# Side-chain swaps in a minibinder against a DUF4252 protein

The target was a DUF4252 domain-containing protein from Brumimicrobium aurantiacum, possibly a single domain of it, and the binder was an 89-residue minibinder. All structures and outcomes here are computational predictions, and no binding was measured experimentally.

Target sequence: MICIALTACKSDSENSIRNQQNESFQLNSEDLSNFENLDLRTYEINASIMVPKDESTSVKHQLDSFDWIIKQGKQSYLSIEDWGTADGLNHFIEEIKKQTEEIEIIENSDDFVFYKKTVGTSQTTYHAAAQHNIEGVNYLFITAKQGFSEDGVKAVVASIKSVELRP

Starting binder: MKEVVRAAVRAAKTDEDKAKLAYAMYLLAVEKGDDELQAMYEEARESGEATDYVRYLGVVFRKYGDELGEKIAATGLTPEELLASILPQ

Modelled complex:
């Protein structure tokens, strides 16, 4: 009796489970062995972040934009915003919802958002942001504004999730 | 329009000028009913630390910089003229 009900529910459940398995994009497939630890304390942030090994990596505190930018070569990799006690991620999510471009939020949690943006009919870029509270300060780590391909964003997402406190 | 706000912040070179600019932006937070920013300003004022004022300016810039920039642009004032219009307090 239970087996008959479970068999019918299993068939529908397995289709639902497959659909549920497709609801969350898998972002943790990157191997961090090709990453290096970047100490942000010299840039006034008591944290570290893992980034791809690259001799061209630079960090700049952009005083007139109130942020830090991490570049690899000439390309922006990510930026960092100091939000103090304010909820920067909530503001960020509200702002992306107001954009005129087609936005699809793929993952949204208390400290992380992952979304794609489509411009015109076919140009899609992938984006994310993560908020970390570091010694009472909310820092928002934002993937570069130009966005990334689906494969390219995996590295940047791994980076913004790798942030650790460094007193 | 955020570029207009950046020019105003850049023109505020002293810690005192930054504190005055922070107060002007506090008046915007009051007008908007933004309790989060009002609390952040009060913490900065109580500490008196320049870094707390700069943090506050950054958050205001991110939340309201486009709207503020539109208001400033509508005045027709240069960044230097705008800062001169803020009374010393």
């Amino acid at each position: 009796m239970i087996c008959i009900a479970l068999t019918a529910c299993k068939s529908d459940s397995e289709n639902s489970i497959r659909n549920q398995q497709n609801e969350s994009f898998q972002l943790n497939s990157e191997d961090l062995s090709n990453f290096e630890n970047l100490d942000l304390r010299t840039y006034e942030i008591n944290a570290s972040i893992m980034v791809p090994k690259d001799e061209s990596t630079s960090v700049k505190h952009q005083l007139d934009s109130f942020d830090w930018i991490i570049k690899q070569g000439k390309q922006s990799y990510l930026s960092i915003e100091d939000w103090g006690t304010a909820d920067g991620l909530n503001h960020f999510i509200e702002e992306i919802k107001k954009q005129t471009e087609e936005i699809e939020i793929i993952e949204n949690s208390d400290d992380f958002v992952f979304y794609k943006k489509t411009v015109g009919t076919s140009q899609t870029t992938y984006h994310a942001a993560a908020q970390h509270n570091i010694e009472g300060v909310n820092y928002l780590f934002i993937t570069a504004k130009q966005g990334f391909s689906e494969d390219g964003v995996k590295a940047v997402v791994a980076s913004i999730k790798s942030v650790e406190l460094r007193p | 329009m955020k570029e207009v706000v950046r020019a105003a912040v850049r023109a505020a070179k002293t810690d005192e000028d930054k504190a005055k600019l922070a107060y002007a932006m506090y008046l915007l937070a009051v007008e908007k009913g933004d309790d989060e920013l009002q609390a952040m300003y009060e913490e900065a004022r109580e500490s008196g630390e320049a870094t707390d004022y700069v943090r506050y300016l950054g958050v205001v810039f991110r939340k309201y910089g486009d709207e503020l920039g539109e208001k400033i642009a509508a005045t027709g004032l240069t960044p230097e003229e705008l800062l001169a219009s803020i009374l010393p307090q």

The site on the target included helical Asp64, Ser65 and His91, the strand residues Phe66, Glu81 to Gly84 and Val137, and Ala86 in a loop. It thus mixed acidic and aromatic side chains. The binder met it with helix 1 (positions 6, 9 and 10), helix 3 (36 and 40) and helix 4 (54 to 63). Every swap was made in the binder, and each variant was compared with the baseline, the best design up to that round.

## Round 1: Val54Leu + Arg55Lys

Val54 packed against target Phe66, while Arg55 formed a salt bridge with target Asp82 and lay against Gly84 and Val137. The variant ranked far lower. Leu54 only grazed Phe66, and Lys55 kept the salt bridge but lost Gly84 and Val137. Charge alone may not replace arginine's broad, flat tip, although either swap could have been responsible.

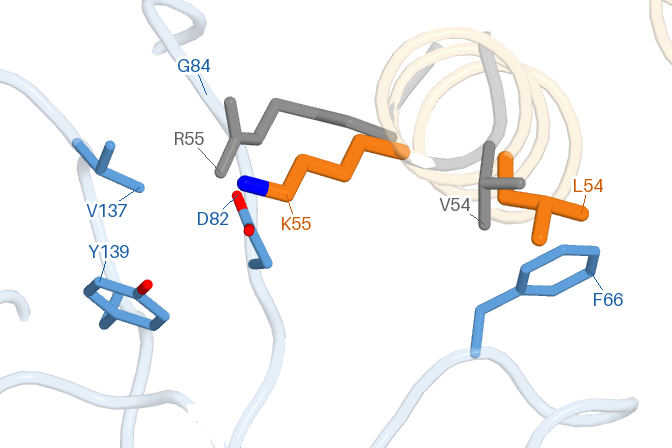
Arg55Lys and Val54Leu near target Phe66, Asp82, Gly84 and Val137, with old side chains gray, new ones orange and target residues blue. Only one of the repeated predictions is pictured each time, with dashes for its possible hydrogen bonds; a bond that most other predictions lack is treated as absent in the text.

## Round 2: Glu36Ser + Phe61Leu

Glu36 touched target Ala86 and hydrogen-bonded to the Asp87 backbone, and Phe61 rested on target Phe66. This pair ranked lower. Ser36 hardly reached Ala86, while Leu61 still met Phe66. The shorter reach at 36 or the loss of aromatic pairing at 61 could explain the drop.

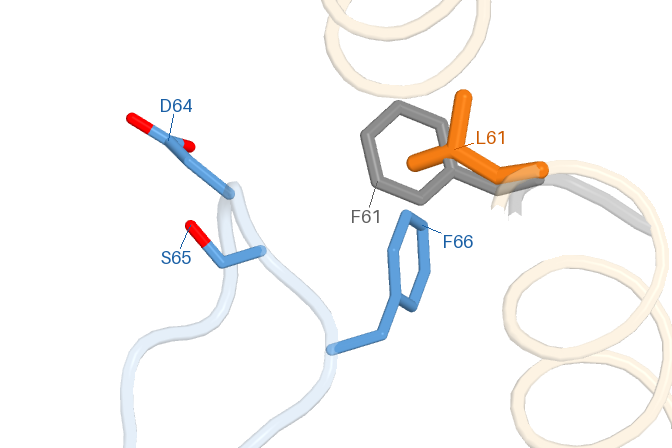
Phe61Leu beside target Asp64, Ser65 and Phe66.

## Round 3: Glu36Lys + Arg62Ser

Glu36 contacted target Ala86 and Asp87. Arg62 paired with the charge of target Glu81, packed against Trp83 and hydrogen-bonded to the backbones of Phe66 and Asp82. The result ranked far below the baseline. The binder adopted a different pose, with Lys36 on target Phe66 and Ser62 on Gly84. Serine cannot span the arginine's network, which plausibly helped set the orientation.

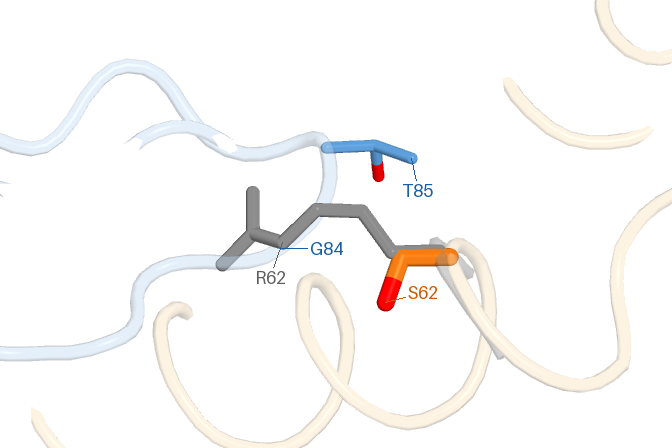
Arg62Ser near target Gly84 and Thr85, with the old binder laid onto the new pose.

## Round 4: Arg55Lys + Lys63Glu

Arg55 engaged target Asp82, Gly84 and Val137, and Lys63 lay against target Trp83 and His91. Together the swaps ranked far lower. The binder could not be placed with confidence, so no contacts could be assigned. Adding a negative charge near an acidic site may have compounded the loss of arginine.

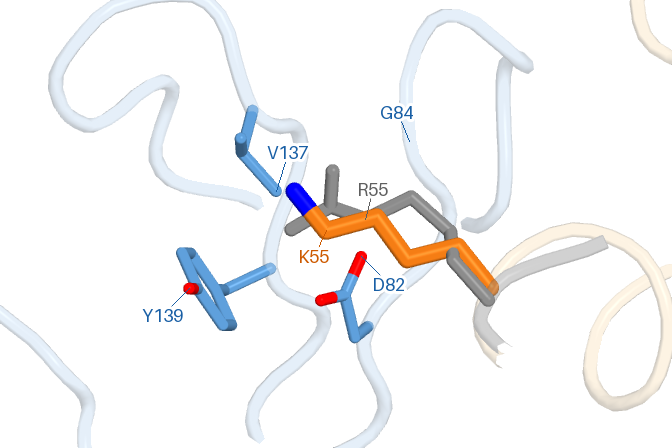
Arg55Lys among target Asp82, Gly84, Val137 and Tyr139.

## Round 5: Arg55Ile + Val59Leu

These swaps replaced the binder's salt-bridge partner for target Asp82 and the valine resting on target Trp83. The design ranked much lower, and its pose was uncertain. Isoleucine cannot pair with a carboxylate, and leucine may have fitted Trp83 less well, but the effects were not separated.

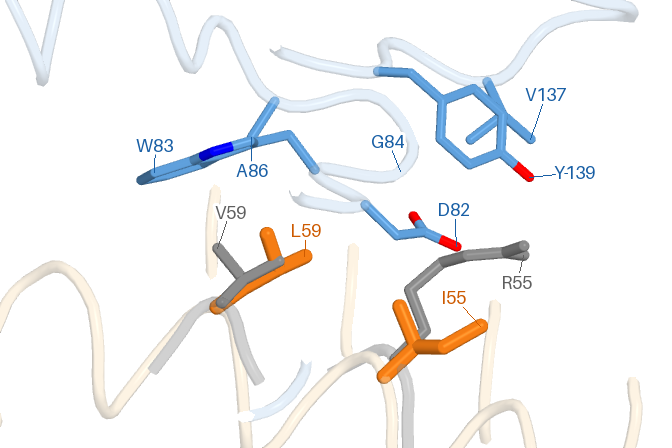
Arg55Ile and Val59Leu near target Asp82, Trp83 and Val137, with the variant laid onto the earlier pose.

## Round 6: Val54Thr + Leu57Ser

Both original side chains packed against target Phe66. The variant ranked higher and became the baseline, carrying Thr54 and Ser57 forward. Both still touched Phe66. Elsewhere, binder Val9 gained contact with target Asp64, and binder Glu36 lost its hydrogen bond to target Asp87. Smaller or more polar neighbours may have let the ring settle better, though the contacts did not clearly explain the gain.

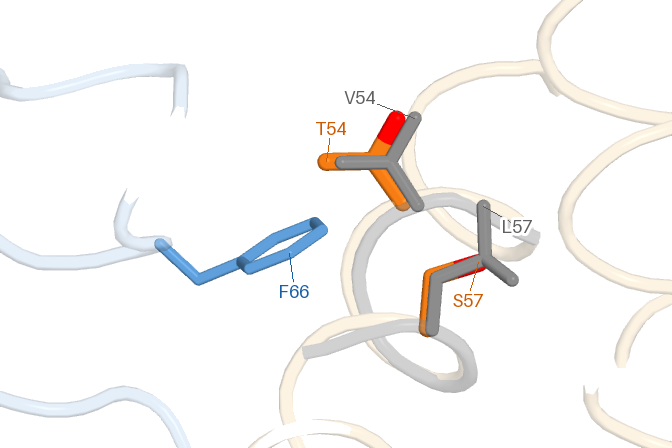
Leu57Ser and Val54Thr around target Phe66.

## Round 7: Arg6Lys + Val59Lys

In the new baseline, Arg6 touched target Asp64 and hydrogen-bonded to Ser65, and Val59 sat on target Trp83. The two swaps ranked far lower. Neither lysine held a steady contact, the pose shifted, and binder Arg55 left target Gly84 and Val137. A long, charged side chain at 59 probably suited the tryptophan contact poorly.

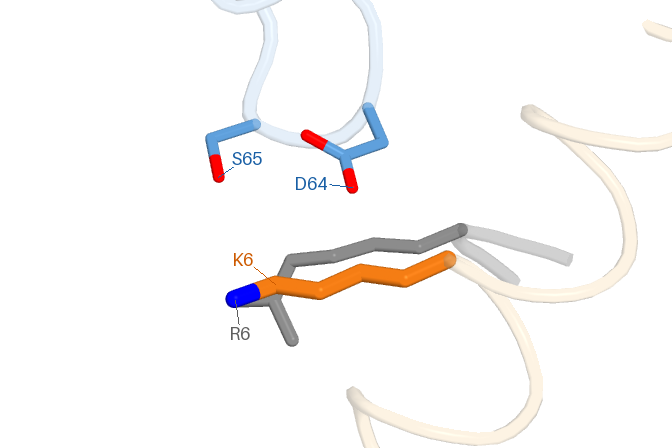
Arg6Lys beside target Asp64 and Ser65.

## Round 8: Val9Ile + Val59Ile

Val9 contacted target Asp64 and Phe66, and Val59 contacted target Trp83. Lengthening both gave a design that ranked far lower. Ile59 stayed on Trp83 and Ile9 on Asp64, but binder positions 9, 57 and 61 all lost target Phe66. The extra bulk may have pried apart a close fit around that ring.

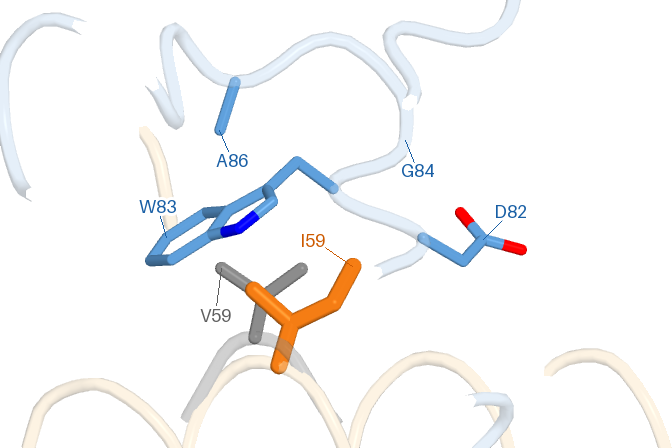
Val59Ile near target Asp82, Trp83, Gly84 and Ala86.

## Round 9: Val59Pro + Phe61Trp

Val59 lay on target Trp83, and Phe61 on target Ser65 and Phe66. This combination ranked lower. Both replacements kept those partners, and binder Arg6 traded its hydrogen bond to target Ser65 for a salt bridge with Asp64. The contacts offered no clear cause, but proline can distort a helix and tryptophan needs more room.

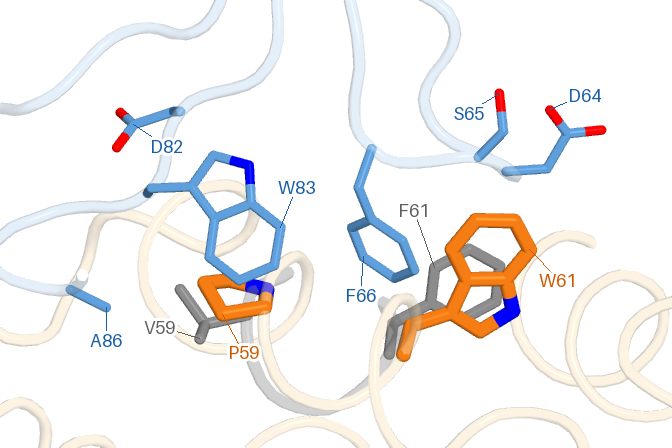
Phe61Trp and Val59Pro near target Ser65, Phe66 and Trp83.

## Round 10: Arg6Lys + Val9His

Arg6 met target Asp64 and Ser65, while Val9 met target Asp64 and Phe66. The baseline stood, as the variant ranked lower. Lys6 touched both its partners without the Ser65 hydrogen bond, and His9 kept valine's contacts and added a hydrogen bond to the backbone of target Leu63. That bond may not have repaid the cost of fitting a larger, polar ring.

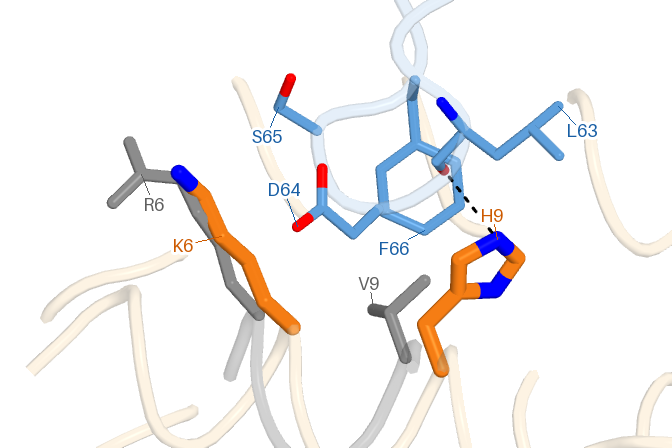
Val9His and Arg6Lys beside target Leu63, Asp64, Ser65 and Phe66.

## Round 11: Arg55Asn + Lys63Phe

Arg55 held the salt bridge to target Asp82, and Lys63 packed against target Trp83 and His91. The design ranked far lower, with no reliable binding pose. Asparagine lacks arginine's charge and reach, and every replacement at 55 had accompanied a large drop. Phe63 therefore could not be judged by itself.

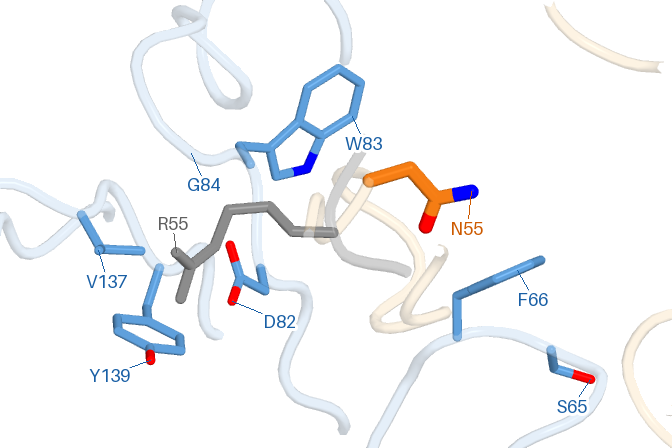
Arg55Asn near target Asp82, Gly84 and Val137, with the variant laid onto the earlier pose.

## Round 12: Arg6Asp + Ser57Val

Arg6 contacted target Asp64 and Ser65, and Ser57 touched target Phe66. The variant ranked well below the baseline, a large drop. Neither new residue kept a steady contact, binder Val9 left target Phe66, and binder Arg10 lost its salt bridge to target Asp64. Repulsion between Asp6 and Asp64 may have pushed helix 1 away.

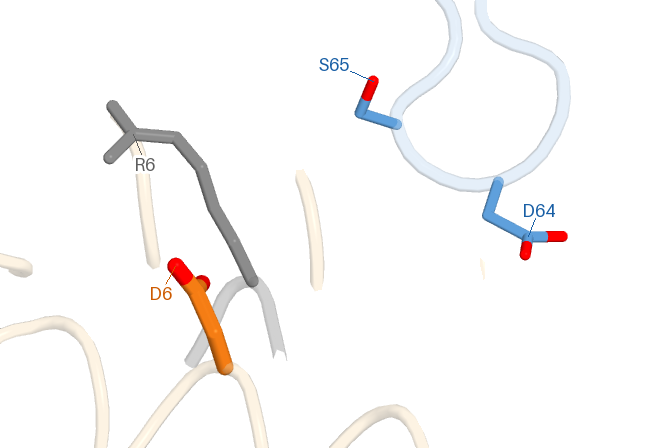
Arg6Asp beside target Asp64 and Ser65.

## Round 13: Phe61His + Lys63Asp

Phe61 packed against target Ser65 and Phe66, and Lys63 against target Trp83 and His91. These swaps ranked far lower and left the pose unresolved. Histidine is less hydrophobic than phenylalanine, and aspartate offers little nonpolar surface to Trp83. As in round 4, an acid at 63 may also have been repelled by the site.

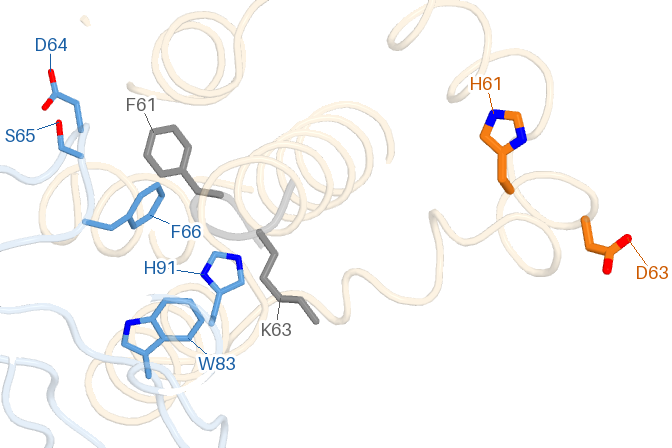
Phe61His and Lys63Asp near target Phe66, Trp83 and His91, with the variant laid onto the earlier pose.

## Round 14: Thr54Val + Phe61Met

Thr54 and Phe61 both touched target Phe66, and Phe61 also met Ser65. Restoring the valine alongside a methionine ranked lower. Both positions kept their partners, but binder Ser57 lost Phe66 and binder Arg6 lost its hydrogen bond to Ser65. Flexible methionine may have supported this patch less well, though the reversion could also have contributed.

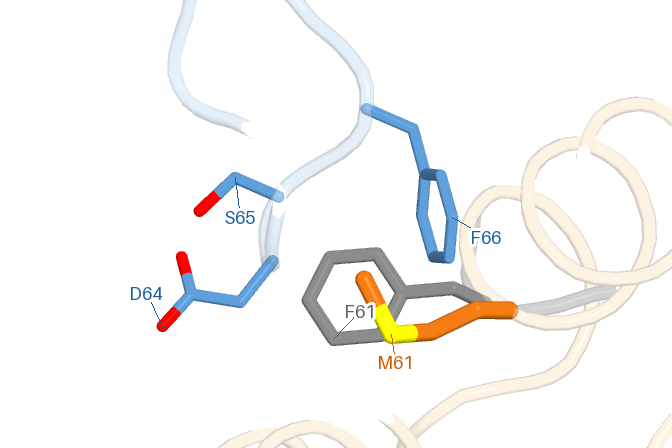
Phe61Met beside target Asp64, Ser65 and Phe66.

## Round 15: Arg6Gly + Gly58Asn

Arg6 engaged target Asp64 and Ser65, whereas Gly58 only brushed target Phe66. The pair ranked lower. Asn58 touched Ser65 and hydrogen-bonded to the Asp64 backbone, but Gly6 made no lasting contact, and binder Val9 and Arg10 lost their packing on the target. The new bond apparently did not offset the loosening of helix 1.

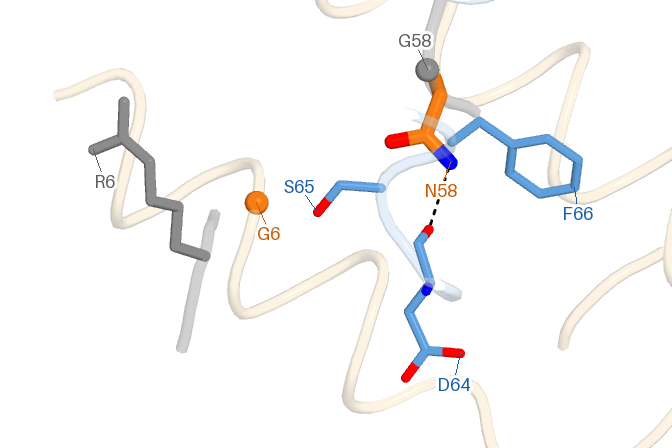
Gly58Asn and Arg6Gly near target Asp64, Ser65 and Phe66.

## Round 16: Phe61Tyr + Arg62Glu

Phe61 lay on target Ser65 and Phe66, and Arg62 linked target Phe66, Glu81, Asp82 and Trp83. The design ranked far lower. In a different pose, Tyr61 still touched Phe66, while Glu62 hydrogen-bonded to the target's His61. Reversing the charge opposite Glu81 probably disfavoured the original orientation, echoing the rearrangement in round 3.

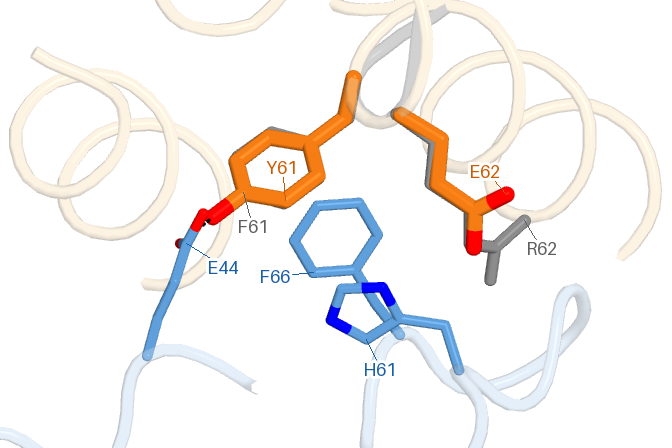
Arg62Glu and Phe61Tyr near target Glu44, His61 and Phe66, with the old binder laid onto the new pose.

## Round 17: Arg6Lys + Lys63Ile

Arg6 touched target Asp64 and hydrogen-bonded to Ser65, and Lys63 rested on target Trp83 and His91. This variant ranked higher and became the baseline. Lys6 preserved the arginine's contacts, including the hydrogen bond, and Ile63 kept both ring partners. A hydrophobic side chain may suit those rings better than a charged one, but neither swap was tested alone. The result also suggested that the lower ranks in rounds 7 and 10 owed more to the swaps accompanying Lys6.

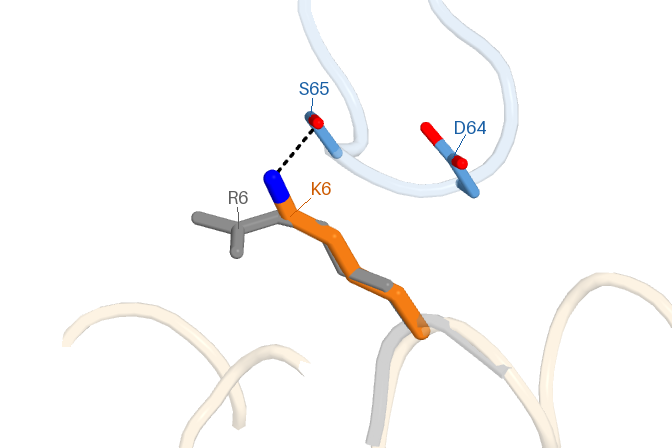
Arg6Lys next to target Asp64 and Ser65.

## The final design

The best design overall came from round 17 and carried Arg6Lys + Val54Thr + Leu57Ser + Lys63Ile. It ranked far higher than the starting binder, and its interface was predicted with confidence.

Final binder: MKEVVKAAVRAAKTDEDKAKLAYAMYLLAVEKGDDELQAMYEEARESGEATDYTRYSGVVFRIYGDELGEKIAATGLTPEELLASILPQ

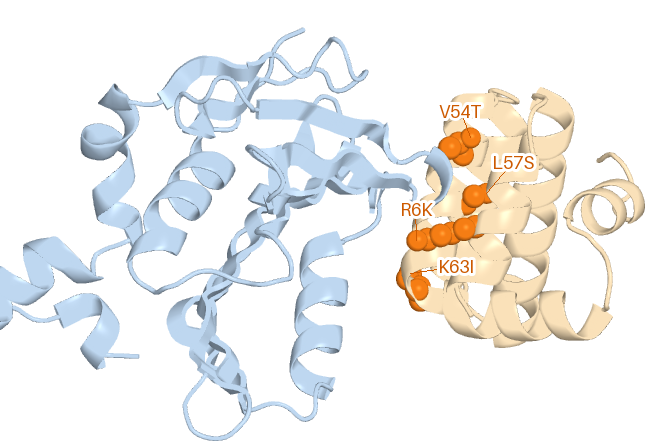
The whole final complex, with the target pale blue, the binder pale orange and the side chains that differ from the start shown as orange spheres.

## What the predictions favoured for this target

The predictions favoured a binder anchored by two arginines on helix 4: Arg55 against target Asp82, Gly84 and Val137, and Arg62 against target Glu81, Trp83 and the nearby backbone. Every variant replacing either ranked far lower, even with lysine at 55. On helix 1, they favoured lysine or arginine at 6 and the retained Arg10, facing target Asp64 and Ser65.

Around target Phe66, the preferred binder residues were Phe61 and the compact Val9, Thr54 and Ser57. Target Trp83 was best served by valine at 59, together with isoleucine at 63, which also met target His91.

The changes to avoid were acids at binder positions 6, 62 and 63, glycine at 6, larger side chains at 9 or 59, proline at 59, and substitutes for Phe61. New hydrogen bonds did not ensure a higher rank. Because all swaps came in pairs, these preferences for individual positions remained inferences.